# Substitutions in a minibinder against a GNAT family N-acetyltransferase

The target is a GNAT family N-acetyltransferase from Yersiniaceae. Its site combines arginine-bearing helices with loops that present histidine, aromatic and methionine side chains.

Target sequence: MAQQIVTLTDYPHFADVCAAWAFGQWGSQRGGTLERTRQRFALCSKPSEDFLTLLLIDGERPLGMASLWPSDDHHRMDLSPWLAGVFVHPDHRRQGIAQRLEQAIVSAAQQRSHPVLHLITDHSEGLYAGWGWQTIERRQQYGDEVVVMEKRL

The binder has 68 residues and meets the site with its first and third helices.

Starting sequence: SQDEVENFIDEKYDQAWLLIDEGEITTKAALKKFFEKELKAAQKKFPKNAAELKEIFDLLYNLVKKRL

Structure prediction before any mutation:
Amino acid sequence: MAQQIVTLTDYPHFADVCAAWAFGQWGSQRGGTLERTRQRFALCSKPSEDFLTLLLIDGERPLGMASLWPSDDHHRMDLSPWLAGVFVHPDHRRQGIAQRLEQAIVSAAQQRSHPVLHLITDHSEGLYAGWGWQTIERRQQYGDEVVVMEKRL
Amino acid sequence: SQDEVENFIDEKYDQAWLLIDEGEITTKAALKKFFEKELKAAQKKFPKNAAELKEIFDLLYNLVKKRL
């Protein structure tokens, strides 16, 4: 198996792939722009205590990503940091990639001495609950129910 | 719309981090001035959200200033 988890900082040429995934998955549906998404991942491609993006790659082919960000929910700016931007290429889903990326982000947050990690999701509550995350808030947002979850580290 | 308000917030949040990374903002005072300027622009563009924007921009300042 040639699969490995790498940082965007060490593989900055994947920044535009991350931006394309994030824009396609989230940004295009909320009136965002690809250029703003590219700016976010340019931040994530530099050494930082605040921004980290991990990818799972197979050789030179990126299969998924996940990030550690200072914020991901405008309604809970009091919470930091967040597991954010979890995306797995559709052809590679249900192969454990999202969990491997979640575990790697949890490990990075622990290494940075964060006592708790947060996420927000509209459709994956059960998945994250199975990985030990606990729901701390439910609300309606844009016509959908979203939940904020935390994992104590 | 609420989407437009949130996109504006995200733009200024990322811009603040980029300016810090590029060395253009190096002090908490400069960061506060940046967010005060951008809050005024946001409230002019979205007057119905003025109170919400004030609260969010104060939280953004408090989050981002920790890097400085």
């Amino acid at each position: 198996m040639a699969q490995q988890i790498v940082t965007l900082t060490d593989y900055p040429h994947f920044a535009d792939v991350c931006a394309a995934w994030a824009f396609g998955q989230w940004g295009s549906q909320r009136g965002g722009t690809l250029e703003r998404t590219r700016q976010r991942f340019a931040l994530c491609s530099k050494p930082s205590e605040d921004f980290l993006t991990l990818l799972l790659i197979d050789g030179e082919r990126p299969l998924g990503m996940a990030s550690l960000w200072p914020s991901d929910d405008h309604h809970r700016m009091d919470l930091s940091p967040w597991l954010a931007g979890v995306f797995v290429h559709p052809d590679h889903r249900r192969q454990g990639i999202a969990q491997r990326l979640e575990q790697a982000i949890v490990s990075a947050a622990q290494q940075r001495s964060h006592p708790v990690l947060h996420l927000i999701t509209d459709h994956s509550e059960g998945l994250y609950a199975g990985w030990g995350w606990q729901t701390i808030e439910r609300r309606q947002q844009y016509g959908d129910e979203v939940v904020v979850m935390e994992k104590r580290l | 719309s609420q989407d437009e308000v949130e996109n504006f917030i995200d733009e200024k949040y990322d811009q603040a981090w980029l300016l810090i990374d590029e060395g253009e903002i190096t002090t908490k005072a400069a960061l506060k001035k940046f967010f005060e300027k951008e809050l005024k622009a946001a409230q002019k563009k979205f007057p119905k959200n003025a109170a919400e924007l004030k609260e969010i921009f104060d939280l953004l300042y408090n989050l981002v200033k920790k890097r400085l």

All structures and binding outcomes here are computed predictions, and none comes from an experiment. Each variant is built on the running best and compared with it, and substitutions carry forward only when they improve predicted binding.

## D10E

Binder D10 forms a salt bridge with target R36 and a hydrogen bond with target H74. What happens when D10E lengthens the side chain but keeps its charge?

Predicted binding is weaker, so D10 stays. The variant cannot be placed on the target with confidence, which leaves the cause uncertain, but the extra methylene may push the carboxylate out of position.

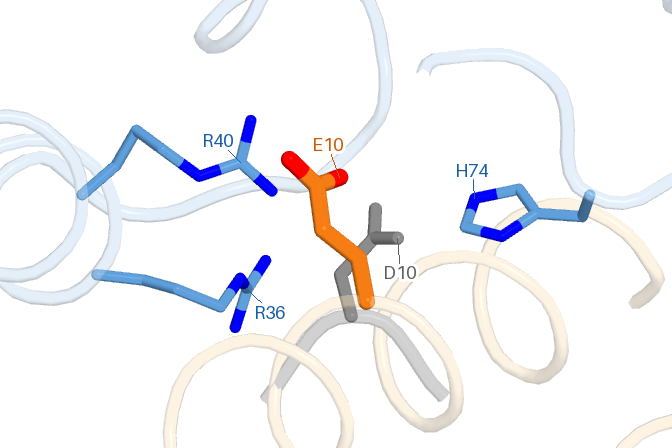
D10E, with the old side chain in gray, the new one in orange, and target R36, R40 and H74 in blue. Dashes in these pictures mark polar contacts in a single prediction; the text follows the consensus of the predictions, so the two can differ.

## E6D

Binder E6 hydrogen-bonds to target H74 and Y142 and rests against H74. How does the shorter acid of E6D fare?

It is predicted to bind more tightly and becomes the running best. D6 keeps the same partners, while binder D14 loses contact with target L43. The contacts do not explain the gain, though a shorter side chain may give up less freedom on binding.

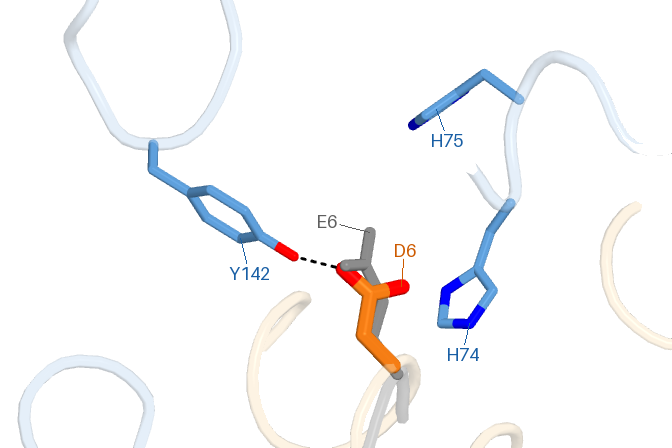
E6D beside target H74, H75 and Y142.

## N7E

Binder N7 hydrogen-bonds to the backbone of target R30 and G31. What follows when N7E replaces its amide with an acid?

The substitution is predicted to be tolerated, without a gain, so N7 remains. E7 gives up the backbone bonds but lies against G31 and forms a salt bridge with target R36, as does binder D14. The new charge pairing may offset the loss.

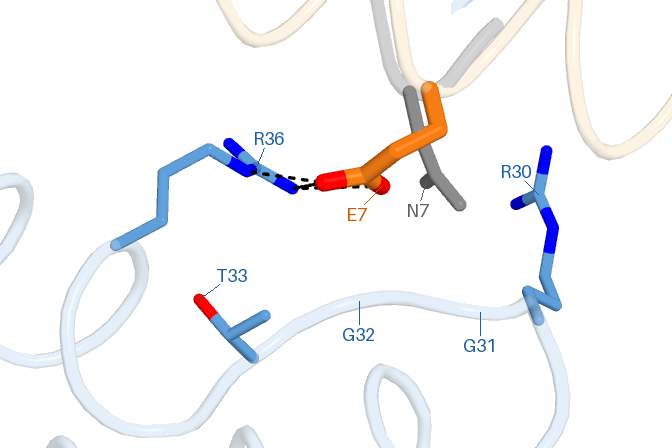
N7E with target R30, G31, G32 and R36.

## L63A

On the third helix, binder L63 sits against target P70. What does trimming it with L63A do?

Predicted binding is about the same, and L63 is retained. A63 only grazes target M77, while binder Y13 shifts from target F51 to S71. The leucine's contact with P70 appears to contribute little in this design.

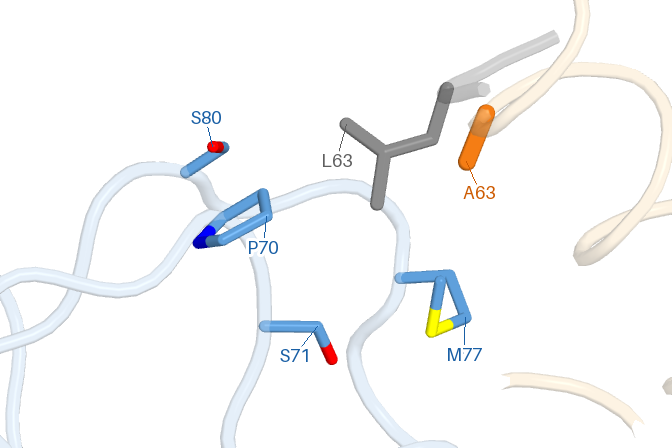
L63A near target P70, S71, M77 and S80.

## D10Y

In the running best, binder D10 hydrogen-bonds to target H74. How does D10Y, which puts an aromatic ring there, compare?

It is predicted to bind far more weakly and is set aside. No reliable bound arrangement emerges. A bulky, neutral ring plausibly suits the space between the target's histidine and arginines much less well than a small acid.

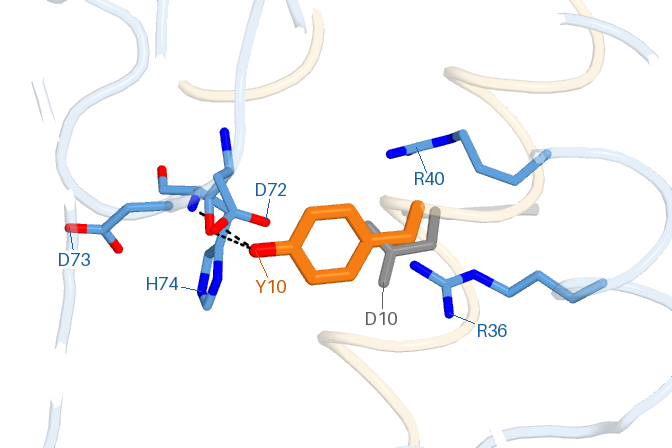
D10Y among target R36, R40, D72, D73 and H74.

## N7W

Binder N7 reaches the target backbone at R30 and G31 with its small amide. What is the effect of N7W?

The substitution is predicted to be damaging and is dropped. The modelled complex is too uncertain to read contacts from, but tryptophan may be too large and rigid to lie so close to the target's backbone.

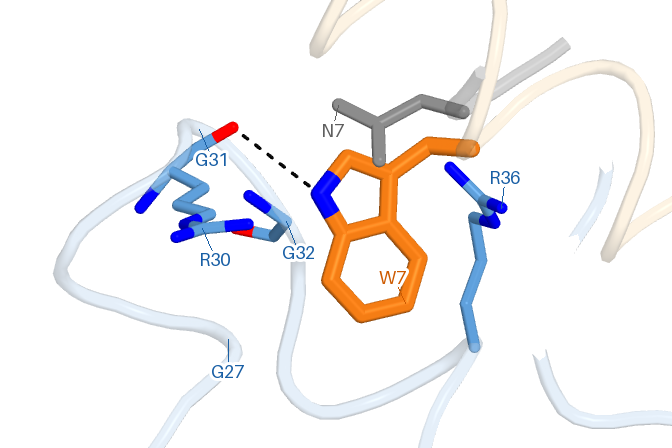
N7W alongside target R30, G31, G32 and R36.

## D3M

Binder D3 lies against target R30 and Y142. What comes of exchanging its acid for a flexible, nonpolar chain in D3M?

Predicted binding is stronger, and M3 joins the running best. It touches the same target residues, while binder Y13 loses contact with target F51. The aspartate makes no salt bridge with R30, so this position may mainly reward packing, which methionine can supply without the cost of stripping water from a charge.

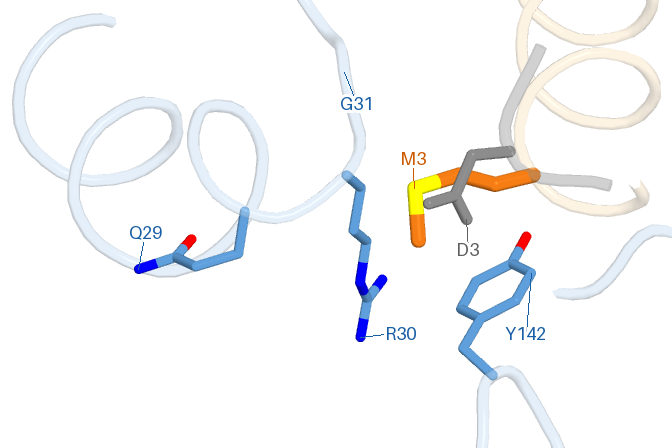
D3M next to target Q29, R30, G31 and Y142.

## D14E

Binder D14 forms a salt bridge with target R40. How does the longer reach of D14E affect the design?

The variant is predicted to bind more weakly and is not kept. E14 pairs with both target R36 and R40 and lies along R40, so the contacts do not account for the result. An added salt bridge need not improve a design.

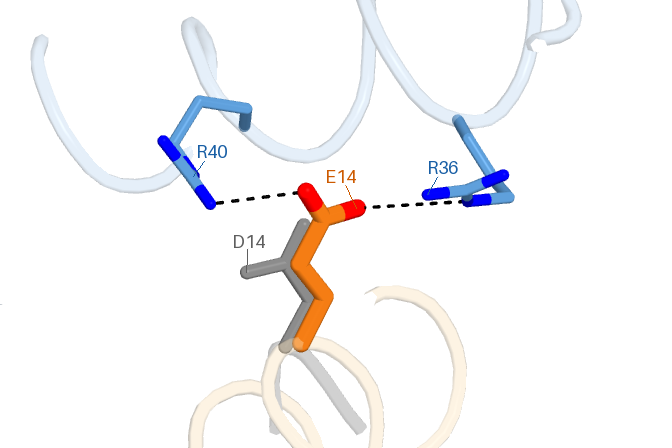
D14E with target R36 and R40.

## L18I and L59G

Binder L18 contacts target Q39 and L43, and binder L59 contacts target M77. What happens when L18I and L59G are made together?

The pair is predicted to bind far more tightly, and both substitutions carry forward. I18 only brushes Q39 and G59 scarcely reaches M77, while binder L63 now settles against M77. Removing bulk may let the helices seat differently, but neither substitution can be credited alone.

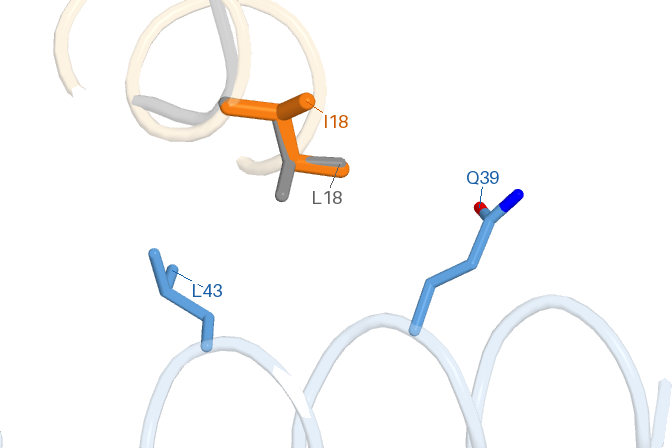
L18I beside target Q39 and L43.

## N7Q

Binder N7 still hydrogen-bonds to the backbone of target R30 and G31. What does extending its amide through N7Q do?

Predicted binding is essentially unchanged, so N7 stays. Q7 keeps the bond to R30 and rests against both residues. Together with N7E and N7W, this suggests room for a somewhat longer polar chain but not for a large ring.

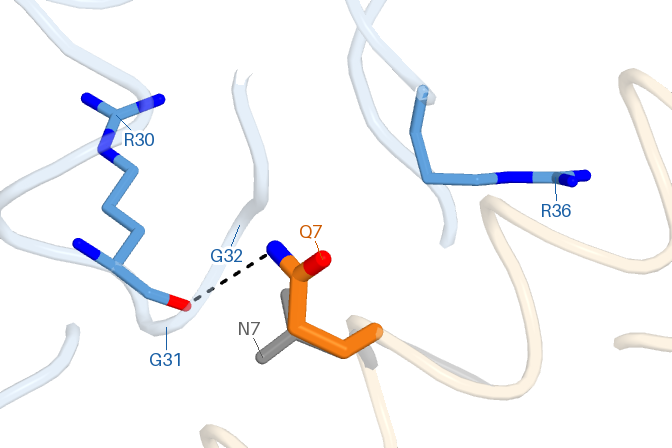
N7Q near target R30, G31, G32 and R36.

## D10L

Binder D10 now both touches and hydrogen-bonds to target H74. How does D10L, similar in branching but nonpolar, perform?

It is predicted to be damaging, and D10 is retained. L10 makes only glancing contact with target R36 and H74. Although binder D6 picks up a hydrogen bond to H74, this apparently cannot replace what the carboxylate at position 10 provides.

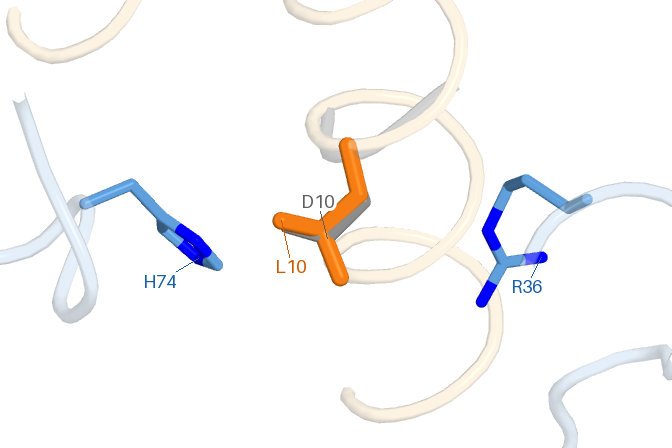
D10L with target R36 and H74.

## W17H

Binder W17 covers target L43, D50, F51 and P70. What results from the smaller ring of W17H?

The substitution is predicted to be tolerated, but the running best keeps W17. H17 holds on to L43 and F51, and binder R67 loses its salt bridge with target D50. New contacts elsewhere, including binder Y13 with target F51 and binder D14 with target L43, may compensate.

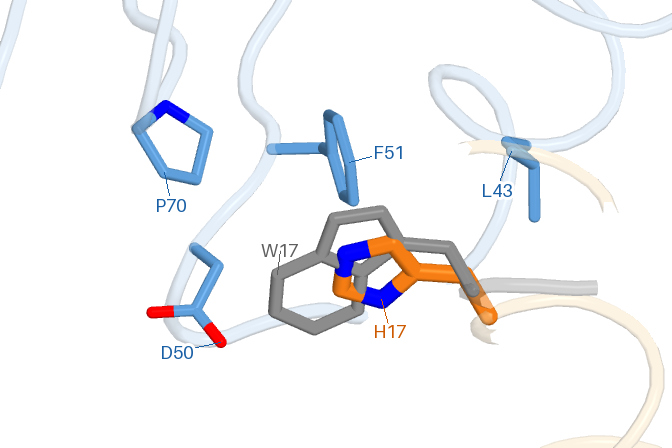
W17H beside target L43, D50, F51 and P70.

## I9V and D14R

Binder I9 leans on target H74, and binder D14 pairs with target R40. How does the design respond to I9V together with the charge reversal D14R?

Predicted binding is weaker, and neither is kept. V9 still touches H74. R14 lies along target R36, Q39 and R40 and hydrogen-bonds to the R36 backbone, but it brings positive charge close to both arginines. Repulsion is a plausible cause, although I9V may also contribute.

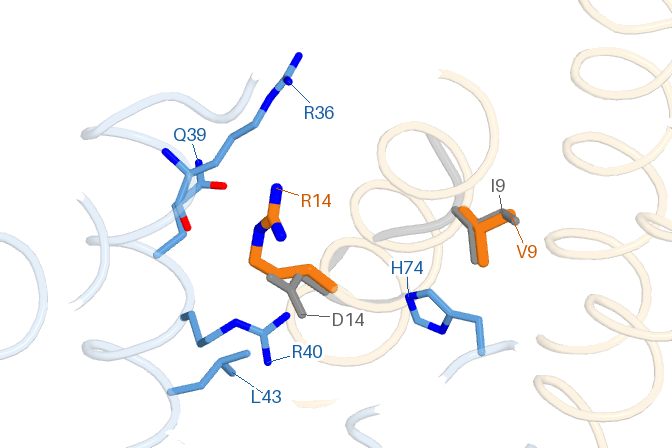
D14R and I9V with target R36, Q39, R40, L43 and H74.

## D14L

Binder D14 retains its salt bridge with target R40 in the running best. What happens when D14L removes the charge?

The substitution is predicted to be advantageous and enters the running best. L14 nestles against target R36, Q39 and R40, and binder N7 gains a hydrogen bond to R36. Leucine probably suits the nonpolar stems of these target side chains better than the charged residues tried here do.

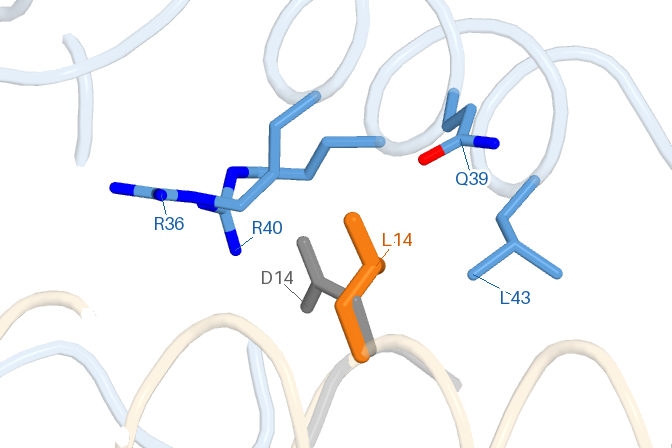
D14L among target R36, Q39, R40 and L43.

## L60R

Binder L60 rests on target M77. What does the long, positive side chain of L60R do here?

The variant is predicted to bind more weakly, so L60 stays. R60 touches target H74 and M77 and hydrogen-bonds to S71, but binder D6 moves from target H75 to H74, and binder Q2 leaves target Y142. That rearrangement, or placing a charge against methionine, may outweigh the new bond.

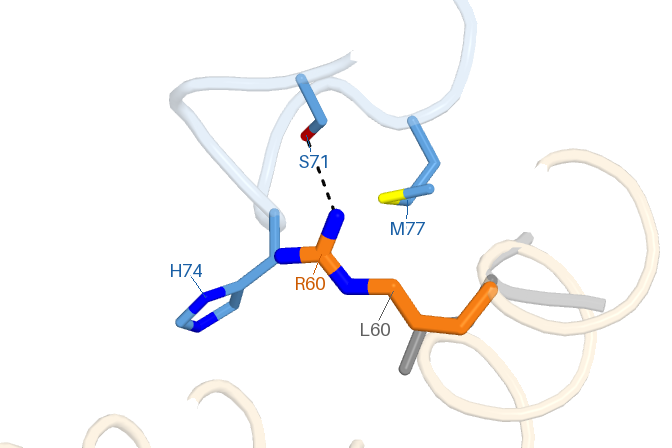
L60R next to target S71, H74 and M77.

## D21E

Binder D21 touches target L43 and forms a salt bridge with target K46. How does lengthening it with D21E turn out?

Predicted binding hardly changes, and D21 remains. E21 lies against L43 and K46 without the salt bridge, suggesting that this charge pair at the end of the interface is dispensable.

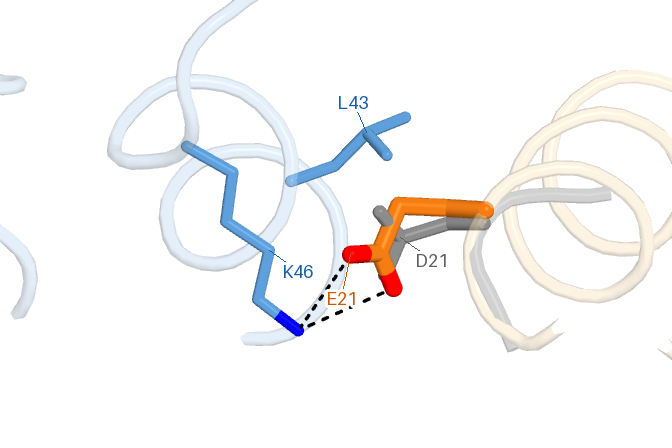
D21E with target L43 and K46.

## D10S and I18L

Binder D10 now pairs with target R36 and R40 and hydrogen-bonds to H74, while binder I18 contacts target Q39 and L43. What follows from D10S combined with I18L?

The combination is predicted to be damaging and is discarded. S10 keeps the H74 bond but has no salt bridges, and binder N7 loses its hold on R36. L18 has the same partners as I18. The missing charge is the likelier cause, though this variant does not isolate it.

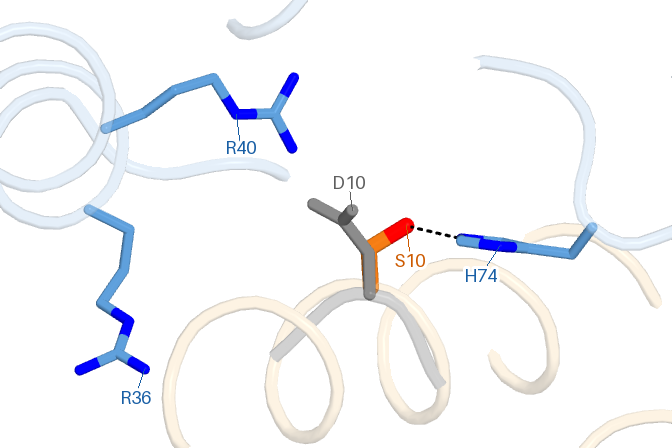
D10S near target R36, R40 and H74.

## I18S

Binder I18 sits against target Q39 and L43. How does the small, polar side chain of I18S compare?

It is predicted to be tolerated, with no advantage, so I18 is retained. S18 trades the packing for a hydrogen bond to Q39. The position apparently does not require a large nonpolar residue.

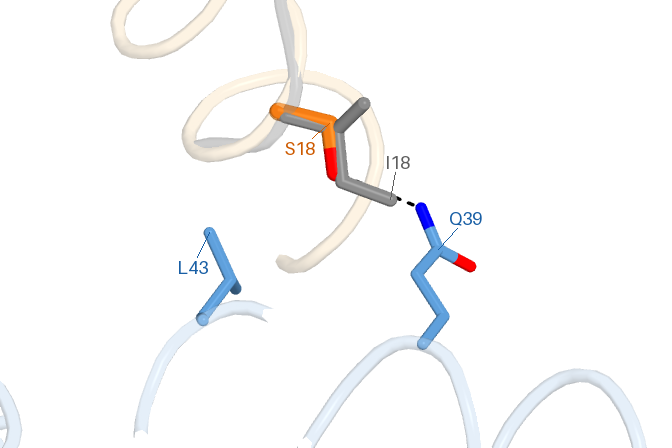
I18S alongside target Q39 and L43.

## D10R

Binder D10 engages target R36, R40 and H74. What is the effect of reversing its charge with D10R?

Predicted binding is weaker, and the running best stands. R10 loses those contacts and hydrogen-bonds to target Y142, close to the like charge of target R30. As with the other substitutions here, the result suggests a need for both negative charge and short reach.

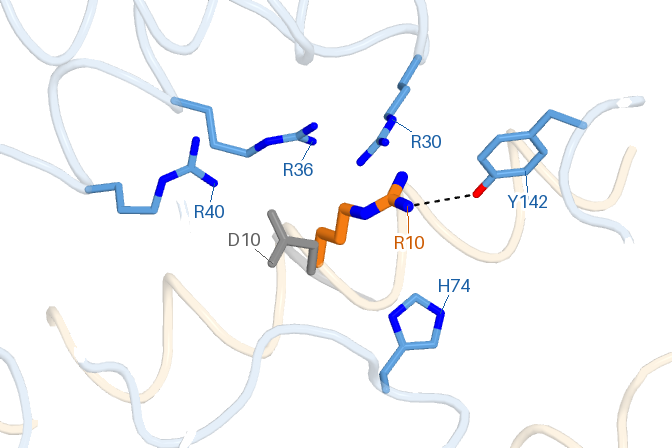
D10R with target R30, R36, R40, H74 and Y142.

## The overall best design

The best design carries D3M, E6D, D14L, L18I and L59G. It is predicted to bind far more tightly than the start, and its interface is modelled with confidence.

Final sequence: SQMEVDNFIDEKYLQAWILIDEGEITTKAALKKFFEKELKAAQKKFPKNAAELKEIFDGLYNLVKKRL

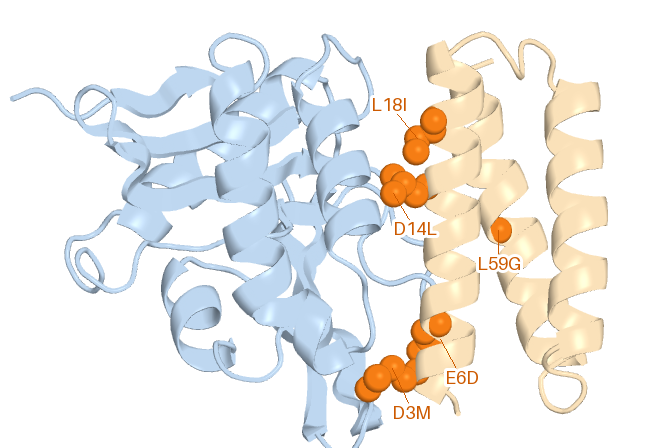
The whole complex, with the target in pale blue, the binder in pale orange, and side chains that differ from the start as orange spheres.

## What this target wants from a binder

The predictions favor an interface carried mainly by the binder's first helix, with aspartate at position 10 facing target R36, R40 and H74. Every variant that replaces it has weaker predicted binding, even with glutamate. They also favor aspartate over glutamate at binder position 6, near target H75 and Y142, and a modest polar side chain at position 7, beside the target backbone.

The target's arginines do not call for acids everywhere. The predictions prefer methionine at binder position 3, against target R30 and Y142, and leucine at position 14, against target R36, Q39 and R40. On the third helix they favor leucine over arginine at position 60, by target M77, while binder G59 is supported only in combination with I18. Binder positions 17, 18, 21 and 63 accept the single substitutions tried.

The choices to avoid, by these predictions, are replacing binder D10, especially with tyrosine, putting a large ring at position 7, and placing long, charged side chains at position 14 or arginine at position 60.